Side-chain edits in a minibinder against a DUF3088 family protein

The target is a DUF3088 family protein from Alphaproteobacteria.

Target sequence: MLETGQDILFLLTGAWGDGEGGPWLCADCCTMEGAIKVNPHWAEAVTLVRVDYARPRAEIVALLDADHQNAPTLILSPDTVAHIEPEAVVNGRRIYTDPKAICRQLAACYTGAQPK

Starting minibinder sequence: DLFEYYFLRAVEIYRGALRSPEDLRRFYEAFREEFRRDEFFPRHPGSEEAEEAFRRVARRAIRRVAAARRALAQ

Predicted starting complex, target first:
Amino acid sequence: MLETGQDILFLLTGAWGDGEGGPWLCADCCTMEGAIKVNPHWAEAVTLVRVDYARPRAEIVALLDADHQNAPTLILSPDTVAHIEPEAVVNGRRIYTDPKAICRQLAACYTGAQPK
Amino acid sequence: DLFEYYFLRAVEIYRGALRSPEDLRRFYEAFREEFRRDEFFPRHPGSEEAEEAFRRVARRAIRRVAAARRALAQ
């Protein structure tokens, strides 16, 4: 069960293929992985959940809904101050999907290097 | 002692974010205050619950360092 006291960051893991070919990767998730390499403490400050490409992404859908299961997705815990305006509120939860917004929010909350 | 053990662990996790003596001092002060407030630590050292409390205390401390940095940037 995911901890509700921490922010949760969902990332796609690995590569996938489909009827249009492959292998593919999630560029935005790679951006987040690189940002975490620069800011390793972010991996302790939030709960990281790496999920497979295939839909439904059950862990995301359980928290949000089927229309909001993209990755990367940062979901704020209820007591986290949003320093960057959230993209949406889904199922009562504030979310971001843009890697730059995610990095800026994490840097504001937990310190760290953020994109310009 | 118990405080020192947990504080040194927290510094190890967040040391990349604590880039100056002032950051470390702020983190120490914040961690000490949050550690004292969290009554769970004294009752259950070494338990899974204590590890959860540790992560919570350390997270609260780094949030306070971040807040101080933002205040100084204004």

All structures and effects on binding described here are inferred by computation, and none has been observed in an experiment.

The first mutant has leucine in place of Ile62, in the binder's third helix. Relative to the starting design, which serves as the reference, it is predicted to bind worse. Ile62 rests against Tyr110 and Thr111 of the target, whereas the leucine mutant cannot be placed on the target with confidence. The edit keeps size and hydrophobicity and only moves a branch, so side-chain shape may matter in this setting. Isoleucine stays.

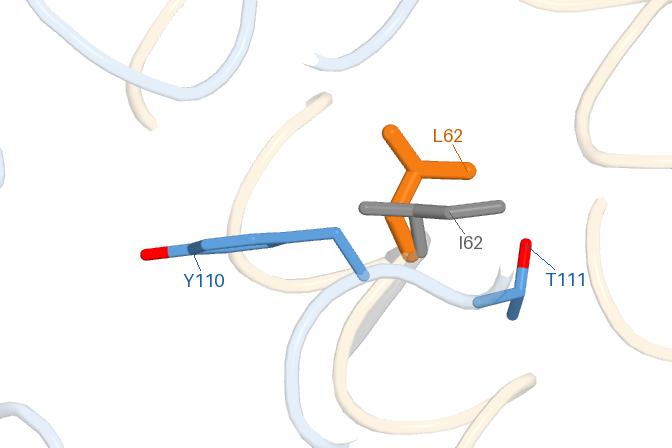
Leucine (orange) in place of Ile62 (gray), overlaid on the reference pose, with target Tyr110 and Thr111 in blue. Only one of the repeated predictions is pictured each time, with dashes for its possible hydrogen bonds; the text follows the consensus of the predictions, so the two can differ.

Isoleucine in place of Arg55, also in the third helix, is expected to make the design bind the target worse. The arginine has no consistent partner in the reference, and the mutant has no reliable docked position, so the contacts do not explain the loss. The edit is dropped.

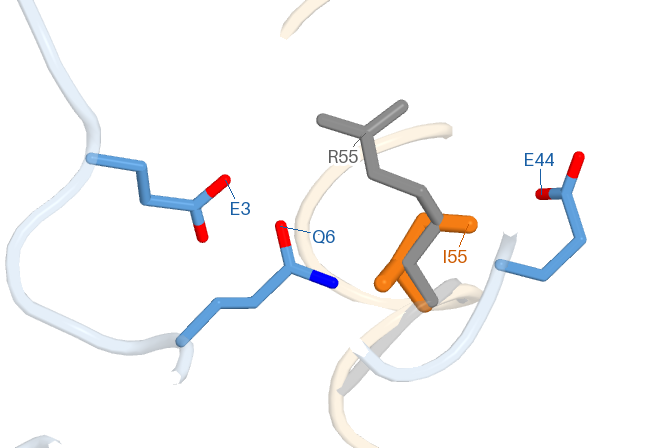
Isoleucine in place of Arg55, overlaid on the reference pose, with target Glu3, Gln6 and Glu44.

With phenylalanine in place of Ala58 in the third helix, the modelled complex is far more stable. Alanine makes no lasting contact, but the ring reaches target His41 and Glu44. Elsewhere, binder Tyr14 gains a hydrogen bond to target Thr111, while binder Ile62 stops packing against that threonine. The ring probably fills space that a methyl group leaves empty, offering a broad face to the histidine and to the carbon stem of the glutamate. This mutant becomes the reference.

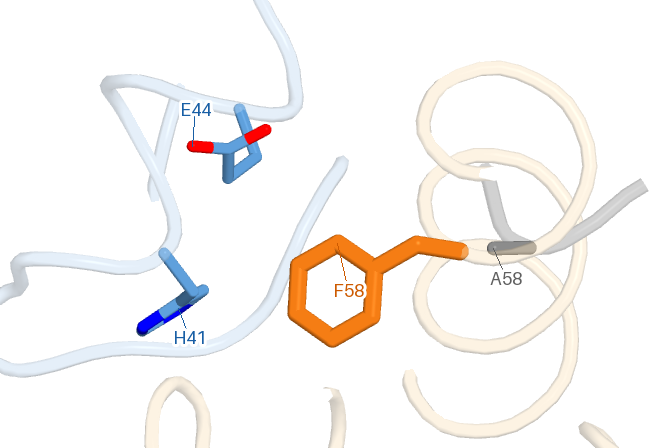
Phenylalanine in place of Ala58, with target His41 and Glu44.

For leucine in place of Arg32, in the binder's second helix, predicted binding is about level. Neither residue engages the target in any sustained way, which may be why removing a charge here matters so little. The reference keeps its arginine.

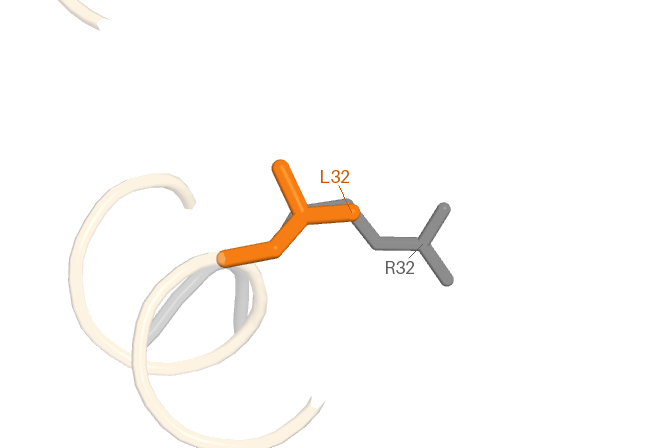
Leucine in place of Arg32, with no target residue near enough to be drawn.

Methionine in place of Arg59, in the third helix, seems to diminish computed affinity sharply. The arginine lies against target Gln6 and Ala45, and with methionine no dependable binding arrangement emerges. Methionine is also long and flexible, so the loss suggests that arginine's charged tip or extra reach contributes something. Arg59 is retained.

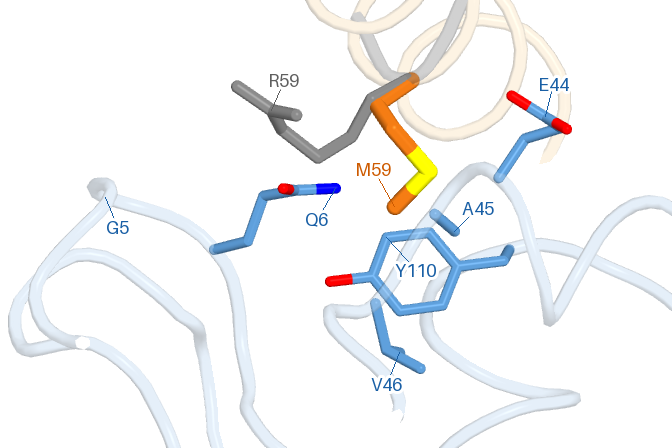
Methionine in place of Arg59, overlaid on the reference pose, with target residues including Gln6, Ala45 and Tyr110.

The mutant with leucine in place of Tyr14, in the binder's first helix, is predicted to lose much of its affinity. Tyrosine both packs against target His41 and forms a hydrogen bond with target Thr111. Leucine has neither a flat ring nor a hydroxyl, a plausible reason why the mutant's position on the target becomes uncertain. The reference is unchanged.

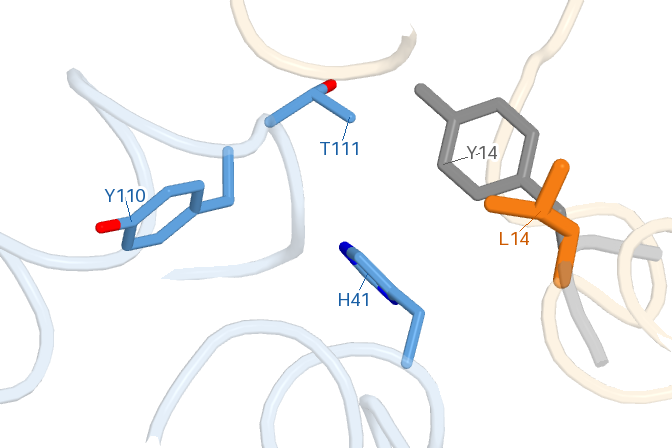
Leucine in place of Tyr14, with target His41, Tyr110 and Thr111.

Compared with the reference, a binder with alanine in place of Tyr14 is expected to bind far worse. Alanine only grazes target His41 and cannot supply the hydrogen bond to Thr111. Other contacts shift: binder Ala17 meets target His41, binder Ile62 packs against target Thr111, and binder Arg69 hydrogen-bonds to that threonine, while binder Arg59 leaves target Ala45. The new contacts apparently cannot make up for the tyrosine, which stays.

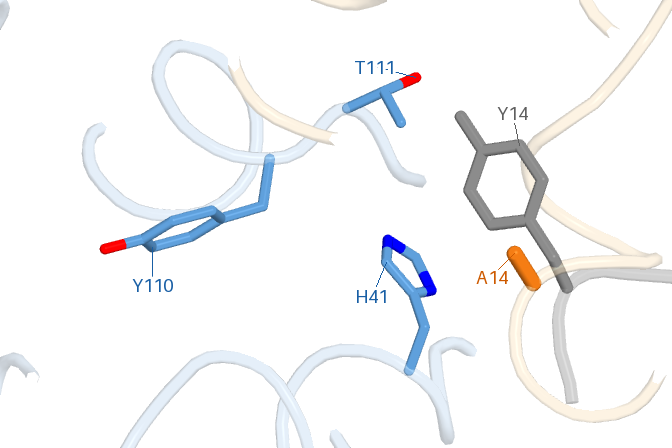
Alanine in place of Tyr14, with target His41, Tyr110 and Thr111.

Arginine in place of Ala66, in the third helix, makes the design a far weaker binder in the prediction. The alanine lightly brushes the target stretch of Ala108, Cys109, Tyr110 and Thr111, and the arginine mutant finds no convincing fit. Light contact need not mean spare room: a methyl group close to so much of the target may occupy a gap too narrow for a long, charged side chain. Alanine is kept.

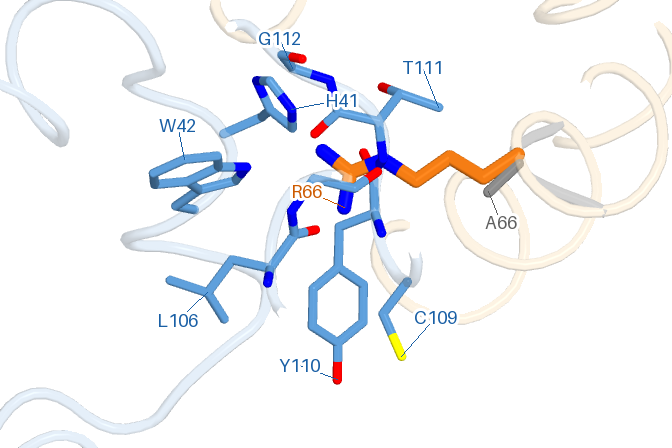
Arginine in place of Ala66, overlaid on the reference pose, with target residues including His41, Cys109, Tyr110 and Thr111.

With methionine in place of Ile13, in the first helix, the computed complex is much less stable. Isoleucine sits against target His41 and Glu44, the same residues that binder Phe58 covers, whereas the mutant has no well-defined placement. Both side chains are hydrophobic, so this patch may prefer the compact, branched one to the longer, more mobile one. The edit is not carried forward.

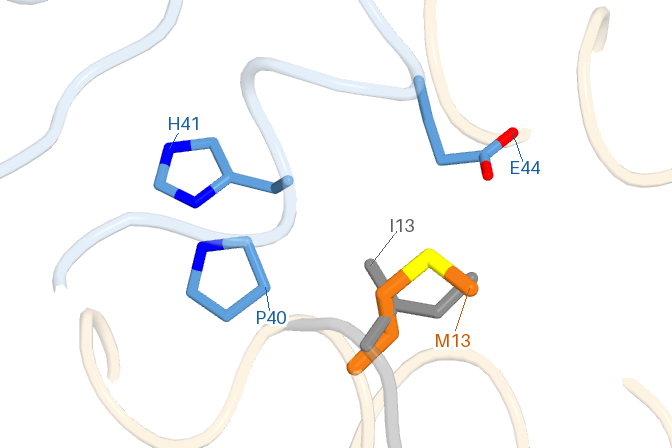
Methionine in place of Ile13, with target Pro40, His41 and Glu44.

For leucine in place of the binder's Ala66, predicted binding is down by a wide margin. Alanine's glancing approach to target Ala108 through Thr111 gives way to a complex of uncertain geometry. Leucine is uncharged, so bulk is a more likely common cause than charge for this result and the one with arginine. The reference stands.

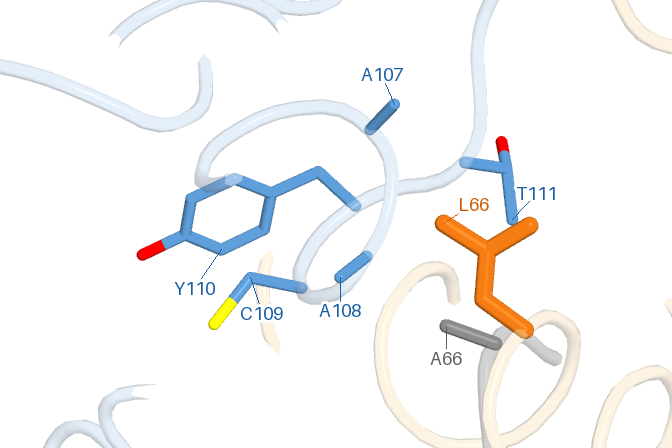
Leucine in place of Ala66, overlaid on the reference pose, with target Ala107 through Thr111.

Threonine in place of the binder's Tyr14 appears to reduce modelled affinity greatly. The tyrosine's contacts with target His41 and Thr111 are replaced by no arrangement that can be trusted. Threonine has a hydroxyl, but holds it close to the backbone. Taken with leucine and alanine, it suggests that this position needs the ring, a hydroxyl held at the ring's distance, or both. Tyrosine remains.

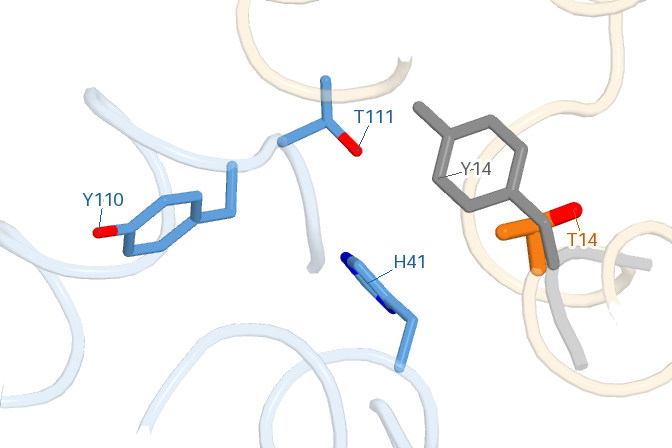
Threonine in place of Tyr14, with target His41, Tyr110 and Thr111.

The mutant with tyrosine in place of the binder's Ala66 is expected to lose a great deal of affinity. Where alanine skims target Ala108 through Thr111, tyrosine leaves the binding mode unresolved. Charged, aliphatic and aromatic replacements fare alike, and all are much larger than alanine, which strengthens the inference that space is short. This edit is also set aside.

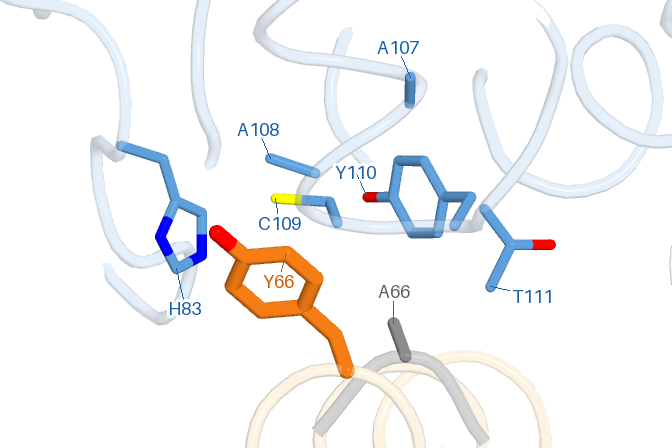
Tyrosine in place of Ala66, with target His83 and Ala107 through Thr111.

Relative to the reference, a binder with leucine in place of Arg59 is predicted to bind worse. Leucine keeps the contact with target Ala45 and exchanges Gln6 for Tyr110, and binder Ala66 settles against target Cys109. However, binder Arg63, a helical turn from the edit, loses its hydrogen bonds to target Thr80 and Tyr110. As with methionine, though less severely, a nonpolar chain seems a poor substitute for arginine on this partly polar surface. Arg59 stays.

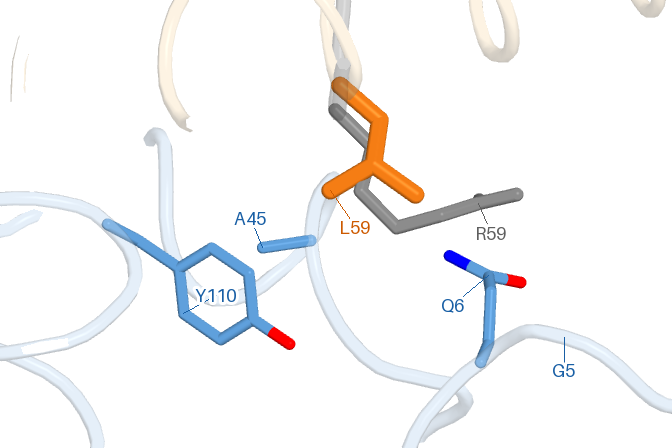
Leucine in place of Arg59, with target Gly5, Gln6, Ala45 and Tyr110.

Leucine in place of Ile62, now in a binder carrying Phe58, is computed to make the design bind better. In this reference the isoleucine packs only against target Tyr110. Leucine keeps that contact and adds target His41, while binder Ile13 gains target Pro40. The same edit lowers predicted binding in the starting design, and the two backgrounds differ only at position 58. Phe58, a turn away, perhaps seats the helix so that leucine's more distant branch can bridge the histidine and the tyrosine. This mutant, with both edits, becomes the reference.

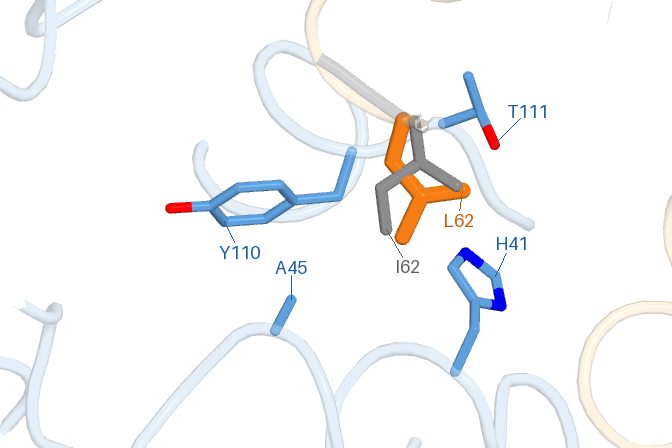
Leucine in place of Ile62, with target His41, Ala45, Tyr110 and Thr111.

With tyrosine in place of the binder's Phe58, the modelled complex is far less stable. The ring still lies against target Glu44 but no longer against His41. The only chemical difference is a hydroxyl, which may be costly to bury or may push the ring off the histidine. Alanine also lacks that histidine contact, consistent with its being much of what phenylalanine offers. Phe58 is kept.

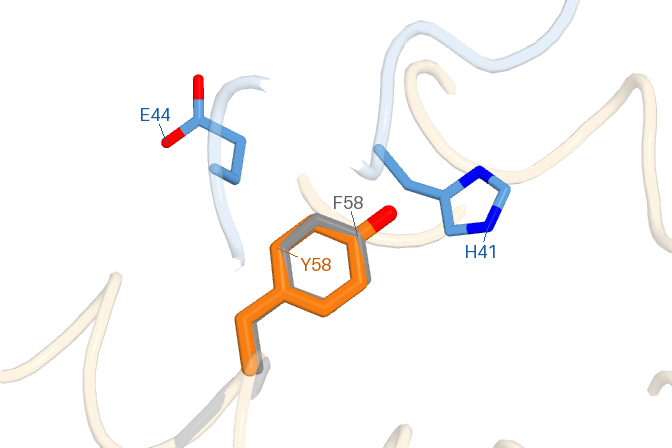
Tyrosine in place of Phe58, with target His41 and Glu44.

For glutamine in place of Arg63, in the third helix, predicted binding is essentially flat. Glutamine preserves the packing against target Tyr110 but gives up the hydrogen bonds to Thr80 and Tyr110, while binder Arg59 gains one to the backbone of target Gly5. Either the new bond compensates, or the old ones add little, as is common where water competes for them. Their loss alone is therefore a doubtful explanation for the result with leucine at position 59. The reference retains Arg63.

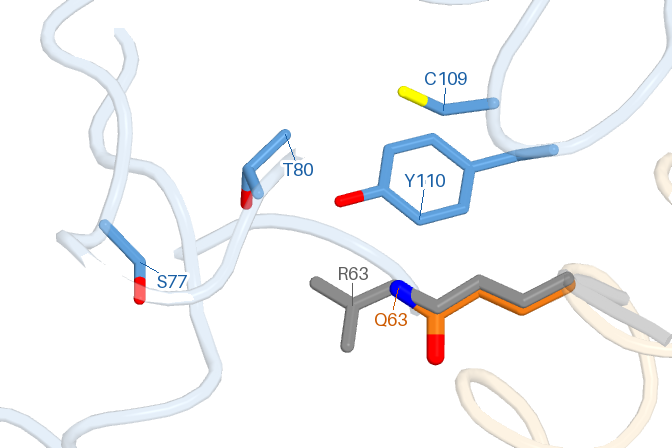
Glutamine in place of Arg63, with target Ser77, Thr80, Cys109 and Tyr110.

The mutant with aspartate in place of Leu24, in the second helix, is expected to suffer a large loss of affinity. Neither side chain has a regular contact with the target, yet the interface changes. Binder Tyr14 loses its hydrogen bond to target Thr111 and binder Arg69 its packing there, although binder Arg63 gains a salt bridge to target Asp79. The effect is presumably indirect: aspartate is charged and a poor helix former, and may disturb how the binder's helices sit together. Leucine stays.

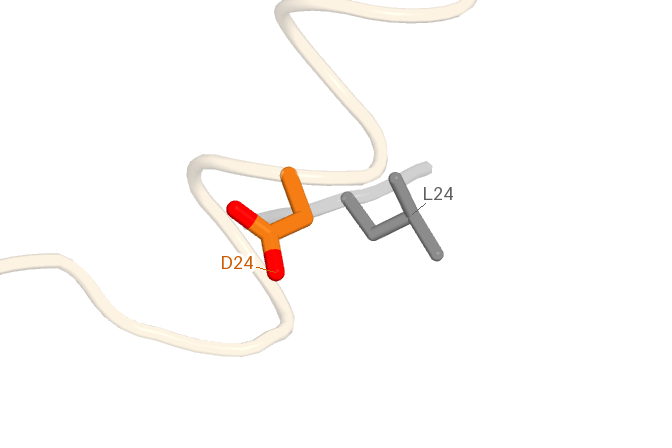
Aspartate in place of Leu24, with no target residue near enough to be drawn.

The best design overall has phenylalanine in place of Ala58 and leucine in place of Ile62. It is predicted to bind far better than the starting design, and its interface is modelled with confidence.

Final sequence: DLFEYYFLRAVEIYRGALRSPEDLRRFYEAFREEFRRDEFFPRHPGSEEAEEAFRRVFRRALRRVAAARRALAQ

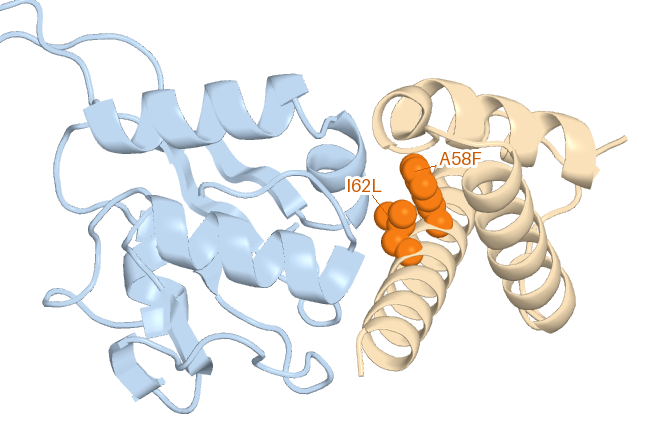
The whole final complex, with the target in pale blue, the binder in pale orange and the side chains that differ from the start as orange spheres.

The predictions favor a binder whose first and third helices surround target His41 with closely fitting hydrophobic and aromatic side chains. On the binder, that means branched Ile13 against target Pro40, His41 and Glu44, a plain phenyl ring at position 58 against His41 and Glu44, and Tyr14 against His41 with a hydrogen bond to Thr111. Leucine at position 62 spans target His41 and Tyr110, but is favored with Phe58 and disfavored with Ala58.

Around this center, the predictions favor keeping binder Arg55, which meets target Glu44 in the final design, and binder Arg59, which meets target Gln6, Ala45 and Tyr110. Binder position 66, against target Cys109, is best left small, while position 63 accepts arginine or glutamine against target Tyr110. Binder Val65 and Arg69 also rest on target Thr111, and binder Arg70 lies against target His83 and hydrogen-bonds to the backbone of Ala108, though no edit tests these positions.

The changes that the predictions disfavor in the binder are bulk at position 66, smaller nonaromatic residues at 14, methionine at 13, a ring hydroxyl at 58, and nonpolar replacements for the arginines at 55 and 59. They also disfavor aspartate in place of Leu24, a residue that appears to support the interface without being part of it.